Student: The target is a DUF7683 domain-containing protein from Mucilaginibacter.

Target sequence: MGKNKQPEWLKREIQYFNKADESLAGEAELRPMELSILQNYFEADADDPIFDTYQLEPVDATFLKPYTTLEFDFDKYDYWLAAYTNNWEQTKRDKGFMGEYPLPKQ

Starting minibinder: GRKPQPPSAEQIRKRYAPADPNDLNRAFQIAVALVNLVLRGDSREEFRQAIALINDVIDKLDASPDEDSRDSREDMAAILKRFRAIIEARLAQ

Predicted structure:
């Protein structure tokens, strides 16, 4: 079971917003990442698929450099690491990756 | 450890307007992110704005003629309708 290998339906990206007016400045897809690398970096539990959003700090740019060509400018932008699916149907069918797509509690 | 922190509801809504209107997975993802955030609070204005965005995404899902994505779009719309009902119930309180 390849639970550390990023499934094809999962995309990880950096979303960034202009500090001045909170408008979206861009979205940059990250190269595939092993799940354990993210879990170790964010000190998350071994069963956390890292689907939640993390606001990035300048030190995180160094960690992410191997996975993106994005040029960071923390004076101008706020940055978040996010995950999303590019295929909801396949996400629901592929039960080998750390559970279901996160939905709010009822 | 480092704790997750989403963007603000305004930032999430501002992702929606420039998104490709034919990228229905992106539209759905934005709606889900907004719902997850606004349900953590009790802002009636944010609830109404989330409903408006949900309705717009449902309309786009329903309008698409793409036969290959029909089952997926119906499932996404059903999920959004359930979220809308939850938010509407919160507004009725």

All the structures and binding effects we discuss are computed predictions, not measurements.

Give me a call on R2D+P4R+F83D in the binder: keep, cut, or indifferent?

Tutor: Cut; predicted binding worsens sharply. In the parent sequence, our best design so far, loop residue R2 forms a salt bridge with the target's D60 and hydrogen bonds with the backbone of its F42 and Q55. Binder P4 rests on target D52 and Y54, while F83 grazes target L103. The variant has no reliable pose, but both loop replacements could hurt: aspartate brings a like charge toward D60, and arginine removes proline's rigidity.

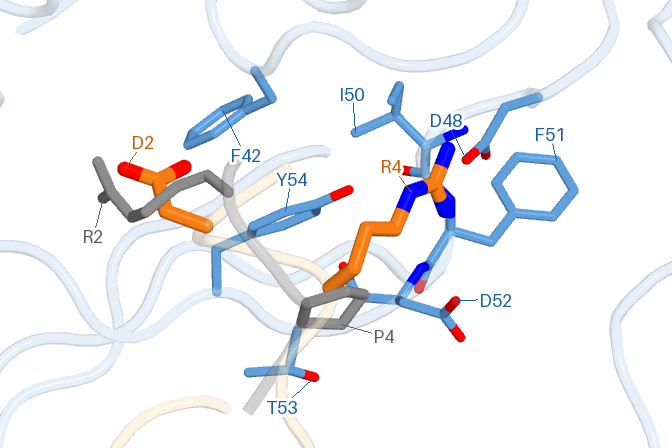
R2D+P4R overlaid on the parent pose near target F42, D52 and Y54, with old side chains gray, new ones orange and target residues blue. Dashes in these pictures mark polar contacts in a single prediction; the text goes by what most predictions agree on, which may be fewer bonds.

Student: Predict the consequence of R2M+R15W+S72A for target engagement.

Tutor: Probably much weaker engagement. Binder R15, in helix 1, pairs with the target's E13 and E27 and lies against its Q15, F17 and L24, while S72 in helix 4 touches target E89. No convincing complex emerges afterward. Methionine cannot keep R2's salt bridge and tryptophan may be too bulky, but this step cannot separate the effects.

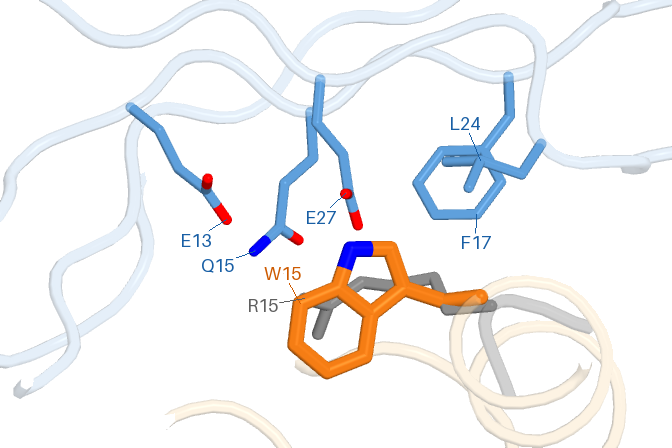
R15W overlaid on the parent pose near target E13, F17 and E27.

Student: Does G1N+R15N+D75F give better affinity than the parent sequence has?

Tutor: No, far poorer predicted affinity. The binder's G1 backbone hydrogen-bonds to target E43, and its D75 bonds to target W88 and pairs with K92. The variant cannot be placed reliably. Phenylalanine can make neither of D75's polar contacts, and asparagine may be too small to cover R15's patch.

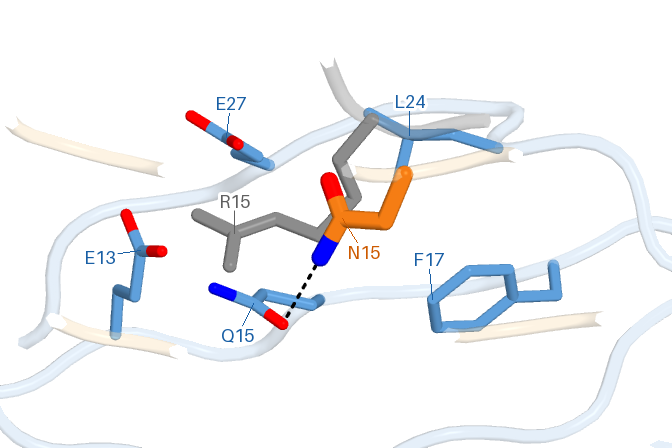
R15N beside target E13, F17, L24 and E27.

Student: Keep, cut, or indifferent on P7M+R15M+R26H?

Tutor: Cut; modelled binding falls steeply. Binder P7 nestles against target F17, T53 and W80, and R26 in helix 2 shares the target's E13 and E27 with R15. The new pose is uncertain, though removing both arginines plausibly leaves those acids without a partner, and losing proline may loosen the loop.

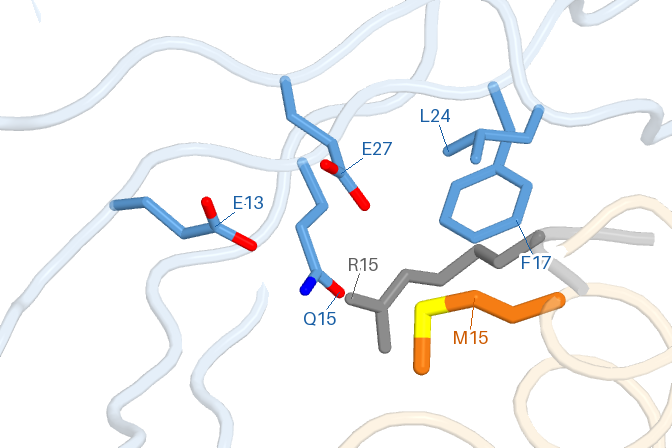
R15M beside target E13, Q15, F17 and E27.

Student: What should Q5M alone do to engagement?

Tutor: Probably weaken it greatly. This binder loop residue hydrogen-bonds to target T53 and W80 through its backbone. Methionine has the same backbone groups, yet the variant finds no dependable pose, so the contacts don't explain the loss.

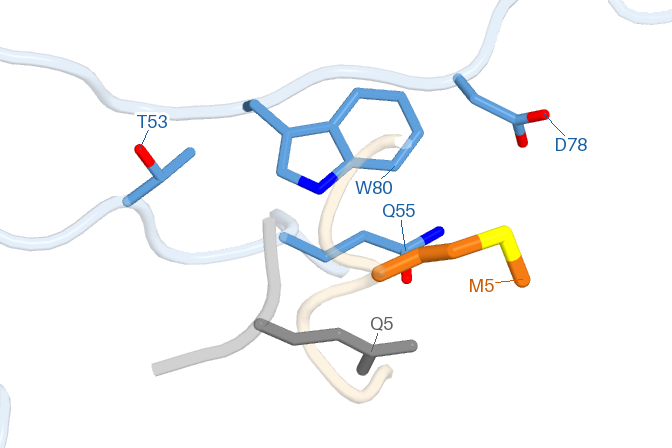
Q5M overlaid on the parent pose near target T53 and W80.

Student: Does F28K improve on the parent's affinity?

Tutor: No, much poorer affinity is expected. F28, in the binder's helix 2, lies against target W88, and with lysine there is no credible bound arrangement. This single replacement suggests that the tryptophan favors a broad hydrophobic neighbor here over a flexible, charged one.

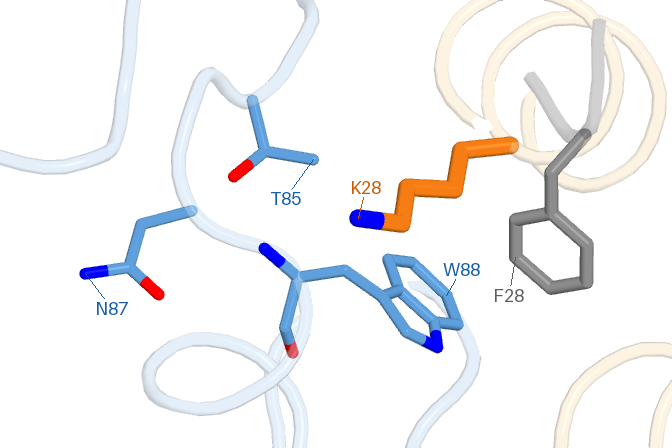
F28K beside target T85, N87 and W88.

Student: What is your call on P7R+E10D+D71E?

Tutor: Cut; computed binding is far worse. Binder E10 sits near the like charge of target E22, and D71 only brushes target E89; both stay acidic. The more drastic change puts a long, charged arginine where compact P7 meets target F17 and W80. That is a plausible cause, but it isn't isolated, and the new pose is unresolved.

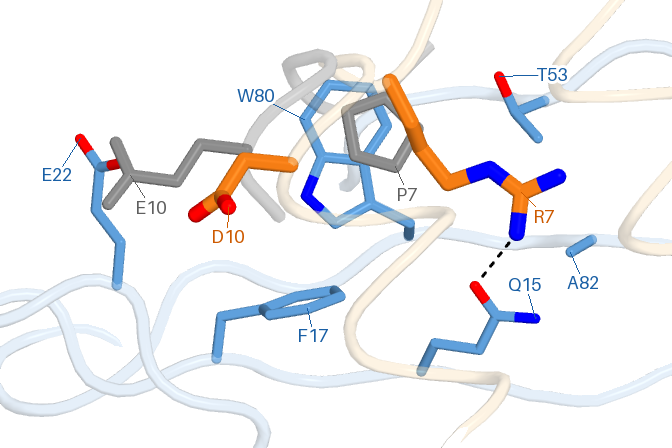
P7R+E10D beside target F17, E22, T53 and W80.

Student: Predict the consequence of R26G.

Tutor: Probably far weaker engagement. Glycine cannot supply the binder arginine's salt bridges to target E13 and E27, or its hydrogen bond and packing with Y84, and no clear pose remains. Both the missing charge and a more flexible helix 2 could contribute.

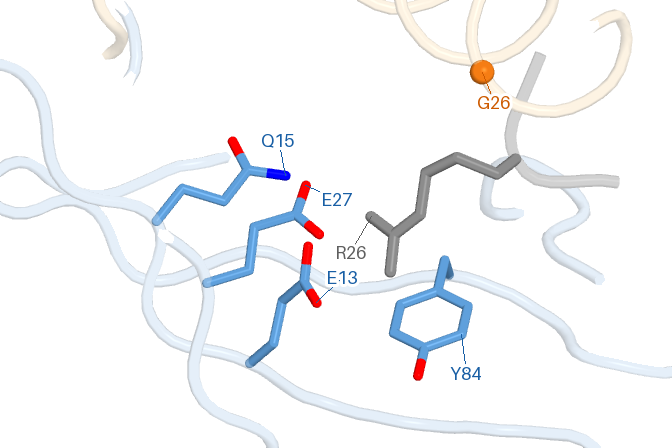
R26G beside target E13, E27 and Y84.

Student: Is affinity better with Q11A?

Tutor: No, it is predicted to be much poorer. Q11 in the binder's helix 1 fits against target F17, E22 and W80. The alanine variant has no trustworthy placement, likely because a methyl group is too short to fill that space. Even a polar side chain can matter for its packing.

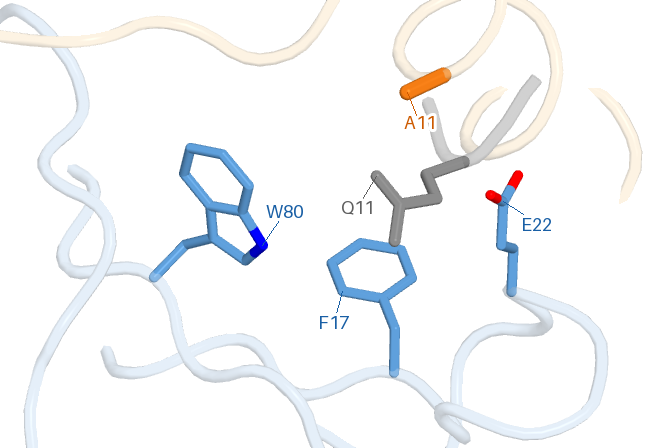
Q11A beside target F17, E22 and W80.

Student: Give me a call on D75H.

Tutor: Cut; predicted binding worsens. Histidine in the binder's helix 4 still leans on target W88, but loses aspartate's hydrogen bond to it, along with the salt bridge and packing with target K92. Contact with the ring alone apparently cannot substitute for a well-placed negative charge.

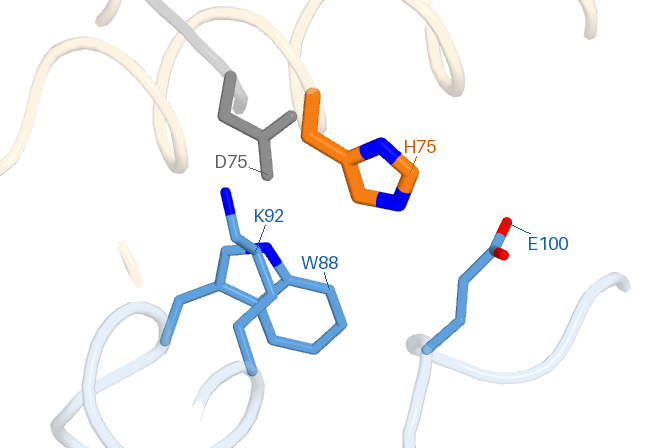
D75H beside target W88 and K92.

Student: How would P6I+R82N+F83M affect engagement?

Tutor: It probably becomes much weaker. Binder P6 only skims target T53 and W80, R82 has no lasting partner, and F83 hardly reaches target L103. Such sparse contacts don't explain why the variant lacks a reliable pose. Proline may help shape the binding loop, but that is conjecture.

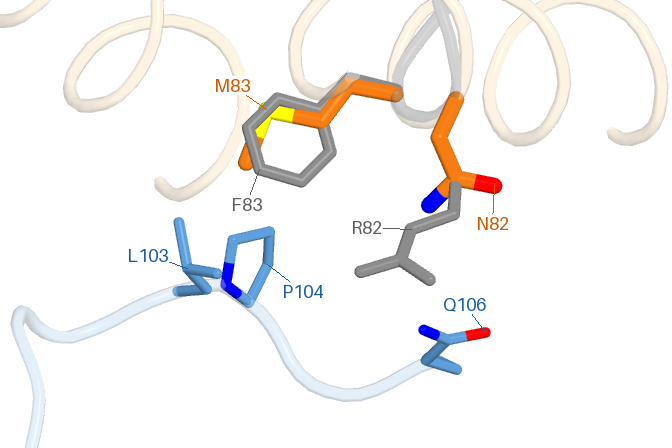
R82N+F83M overlaid on the parent pose near target L103, P104 and Q106.

Student: Does P18K give better affinity than the parent sequence?

Tutor: Yes, far better predicted affinity. Proline in the binder's helix 1 scarcely meets target L24, whereas lysine lies against it and hydrogen-bonds to its backbone. Nearby, binder K14 gains contact with target S23, and E10 packs against target E22 without the earlier close approach of like charges. Lysine's reach may help, as may relieving the helix of a proline. P18K joins the parent sequence.

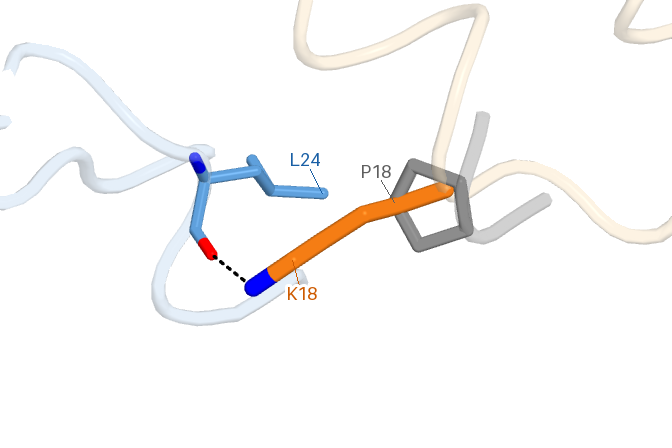
P18K beside target L24.

Student: Keep, cut, or indifferent on L39Y?

Tutor: Cut; modelled binding is far worse. L39 in the binder's helix 2 has no consistent target contact, while tyrosine reaches target P104 and Q106. The pose shifts, however: binder K3 and P4 gain target E43 and F42 respectively, but P4 leaves D52, and Q5 loses its backbone bonds to T53 and W80. The new contacts seem to cost the loop its alignment.

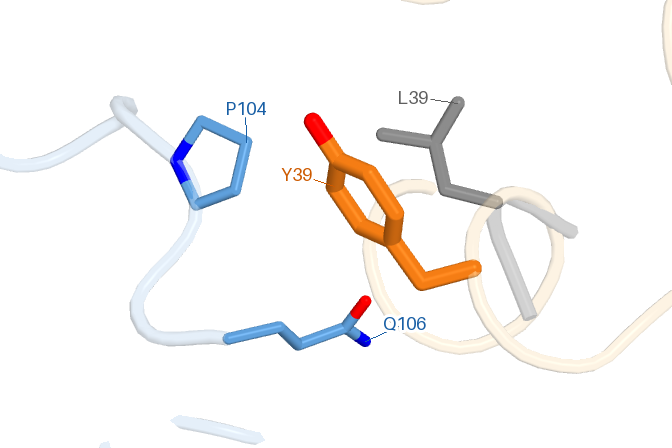
L39Y near target P104 and Q106, with the old binder overlaid on the new pose.

Student: Predict what F83Q does to engagement.

Tutor: Probably no real change. In the current parent, F83 of helix 4 rests on target L103 and P104. Glutamine holds neither, and binder N25 also loses a hydrogen bond to the backbone of target W88. These contacts appear dispensable, though with no gain the parent keeps F83.

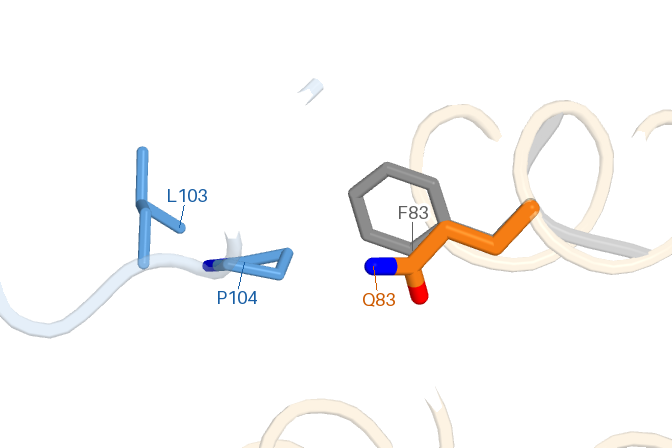
F83Q beside target L103 and P104.

Student: Does S8R+Q11I+R26H raise affinity?

Tutor: No, computed affinity is far poorer. Binder S8 hydrogen-bonds to target E22 in this parent, Q11 lies against target F17 and W80, and R26 pairs with target E13 and E27. The variant's placement is unclear. Branched isoleucine may fit badly, and histidine is shorter than arginine and mostly neutral. Both ideas agree with the single replacements at 11 and 26.

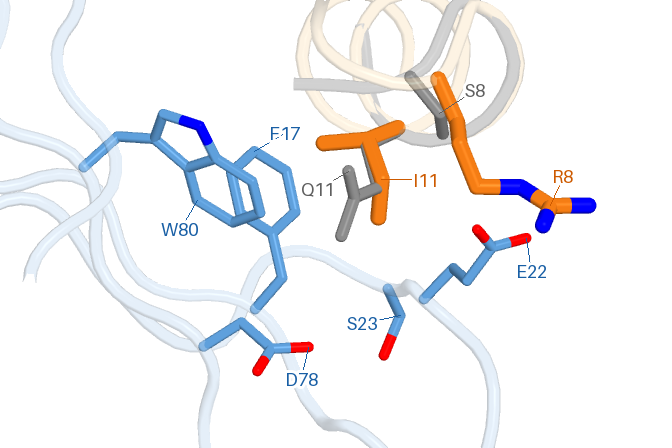
S8R+Q11I overlaid on the parent pose near target F17, E22 and W80.

Student: Your call on R15H+N25L+N36H?

Tutor: Keep; predicted binding improves. Binder H15 gives up arginine's salt bridges, but preserves packing with target Q15, F17 and L24 and hydrogen-bonds to E27. Binder R26 still pairs with both acids, which may make that affordable, although it loses contact with target Y84.

In helix 2, L25 trades the hydrogen bond to target W88 for packing against T85 and N86. Where binder N36 touched only target P104, H36 also lies against L103 and bonds to the backbone of P102 and L103, so the larger ring seems to suit that loop. Binder S72 gains a hydrogen bond to target E89 too. All three replacements carry forward, and none can take sole credit.

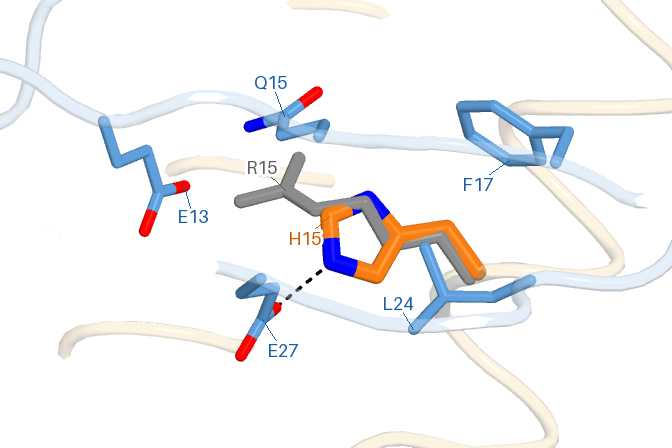
R15H beside target Q15, F17, L24 and E27.

Student: What follows from S8T for engagement?

Tutor: Probably about the same engagement. The binder's loop serine now only brushes target E22. Threonine hydrogen-bonds to it, but binder H36 loses its bond to the backbone of target P102. The two may offset each other, and the parent keeps S8.

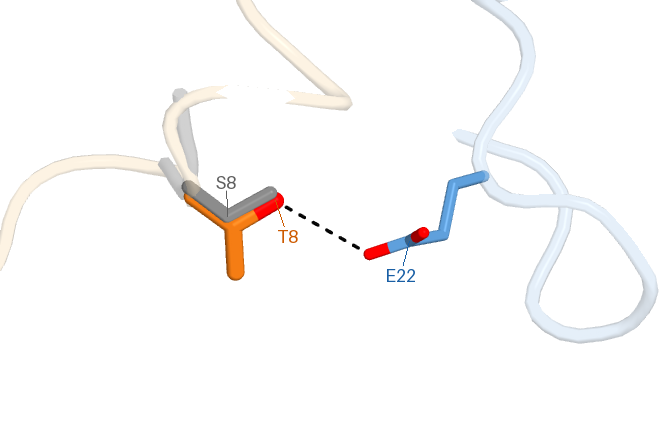
S8T beside target E22.

Student: Does Q11F+H15W+H36N give better affinity than the parent sequence?

Tutor: No, much poorer affinity is expected. Binder Q11 and H15 both lie against target F17, so two larger rings could crowd that surface. Returning to N36 probably also forfeits histidine's bonds to target P102 and L103. Without a dependable pose or separate replacements, the cause stays open.

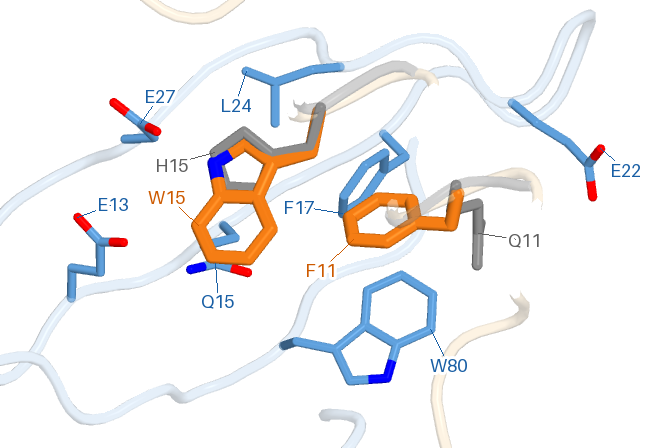
Q11F+H15W overlaid on the parent pose near target F17, L24, E27 and W80.

Student: Which design is best overall?

Tutor: The one carrying R15H+P18K+N25L+N36H, with a confidently modelled interface and far better predicted binding than the start.

Its sequence: GRKPQPPSAEQIRKHYAKADPNDLLRAFQIAVALVHLVLRGDSREEFRQAIALINDVIDKLDASPDEDSRDSREDMAAILKRFRAIIEARLAQ

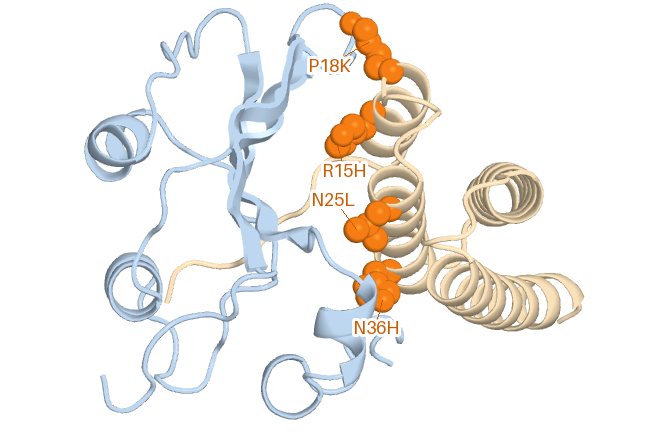
The whole final complex, with the target pale blue, the binder pale orange and side chains that differ from the start as orange spheres.

Student: So what does this target want from a binder?

Tutor: The predictions favor an intact opening loop, with R2 reaching target D60, prolines at 4 and 7, and Q5's backbone aligned with target T53 and W80. In helix 1, they favor glutamine at 11 against target F17 and W80, a residue at 15 that both packs and bonds to target E27, as histidine or arginine does, and lysine at 18 reaching target L24.

In helices 2 and 4, they favor arginine at 26 for target E13 and E27, a hydrophobic ring at 28 for target W88, and an acid at 75 for target W88 and K92. Leucine at 25 and histidine at 36 are favored as a group with H15, while positions 8 and 83 tolerate at least threonine and glutamine respectively.

They argue against stripping the side chains at 11 or 26, putting lysine at 28, or removing the acid at 75, and less directly against tryptophan at 15. Added bulk at 39 is also disfavored when its new contacts come at the expense of the loop's backbone hydrogen bonds.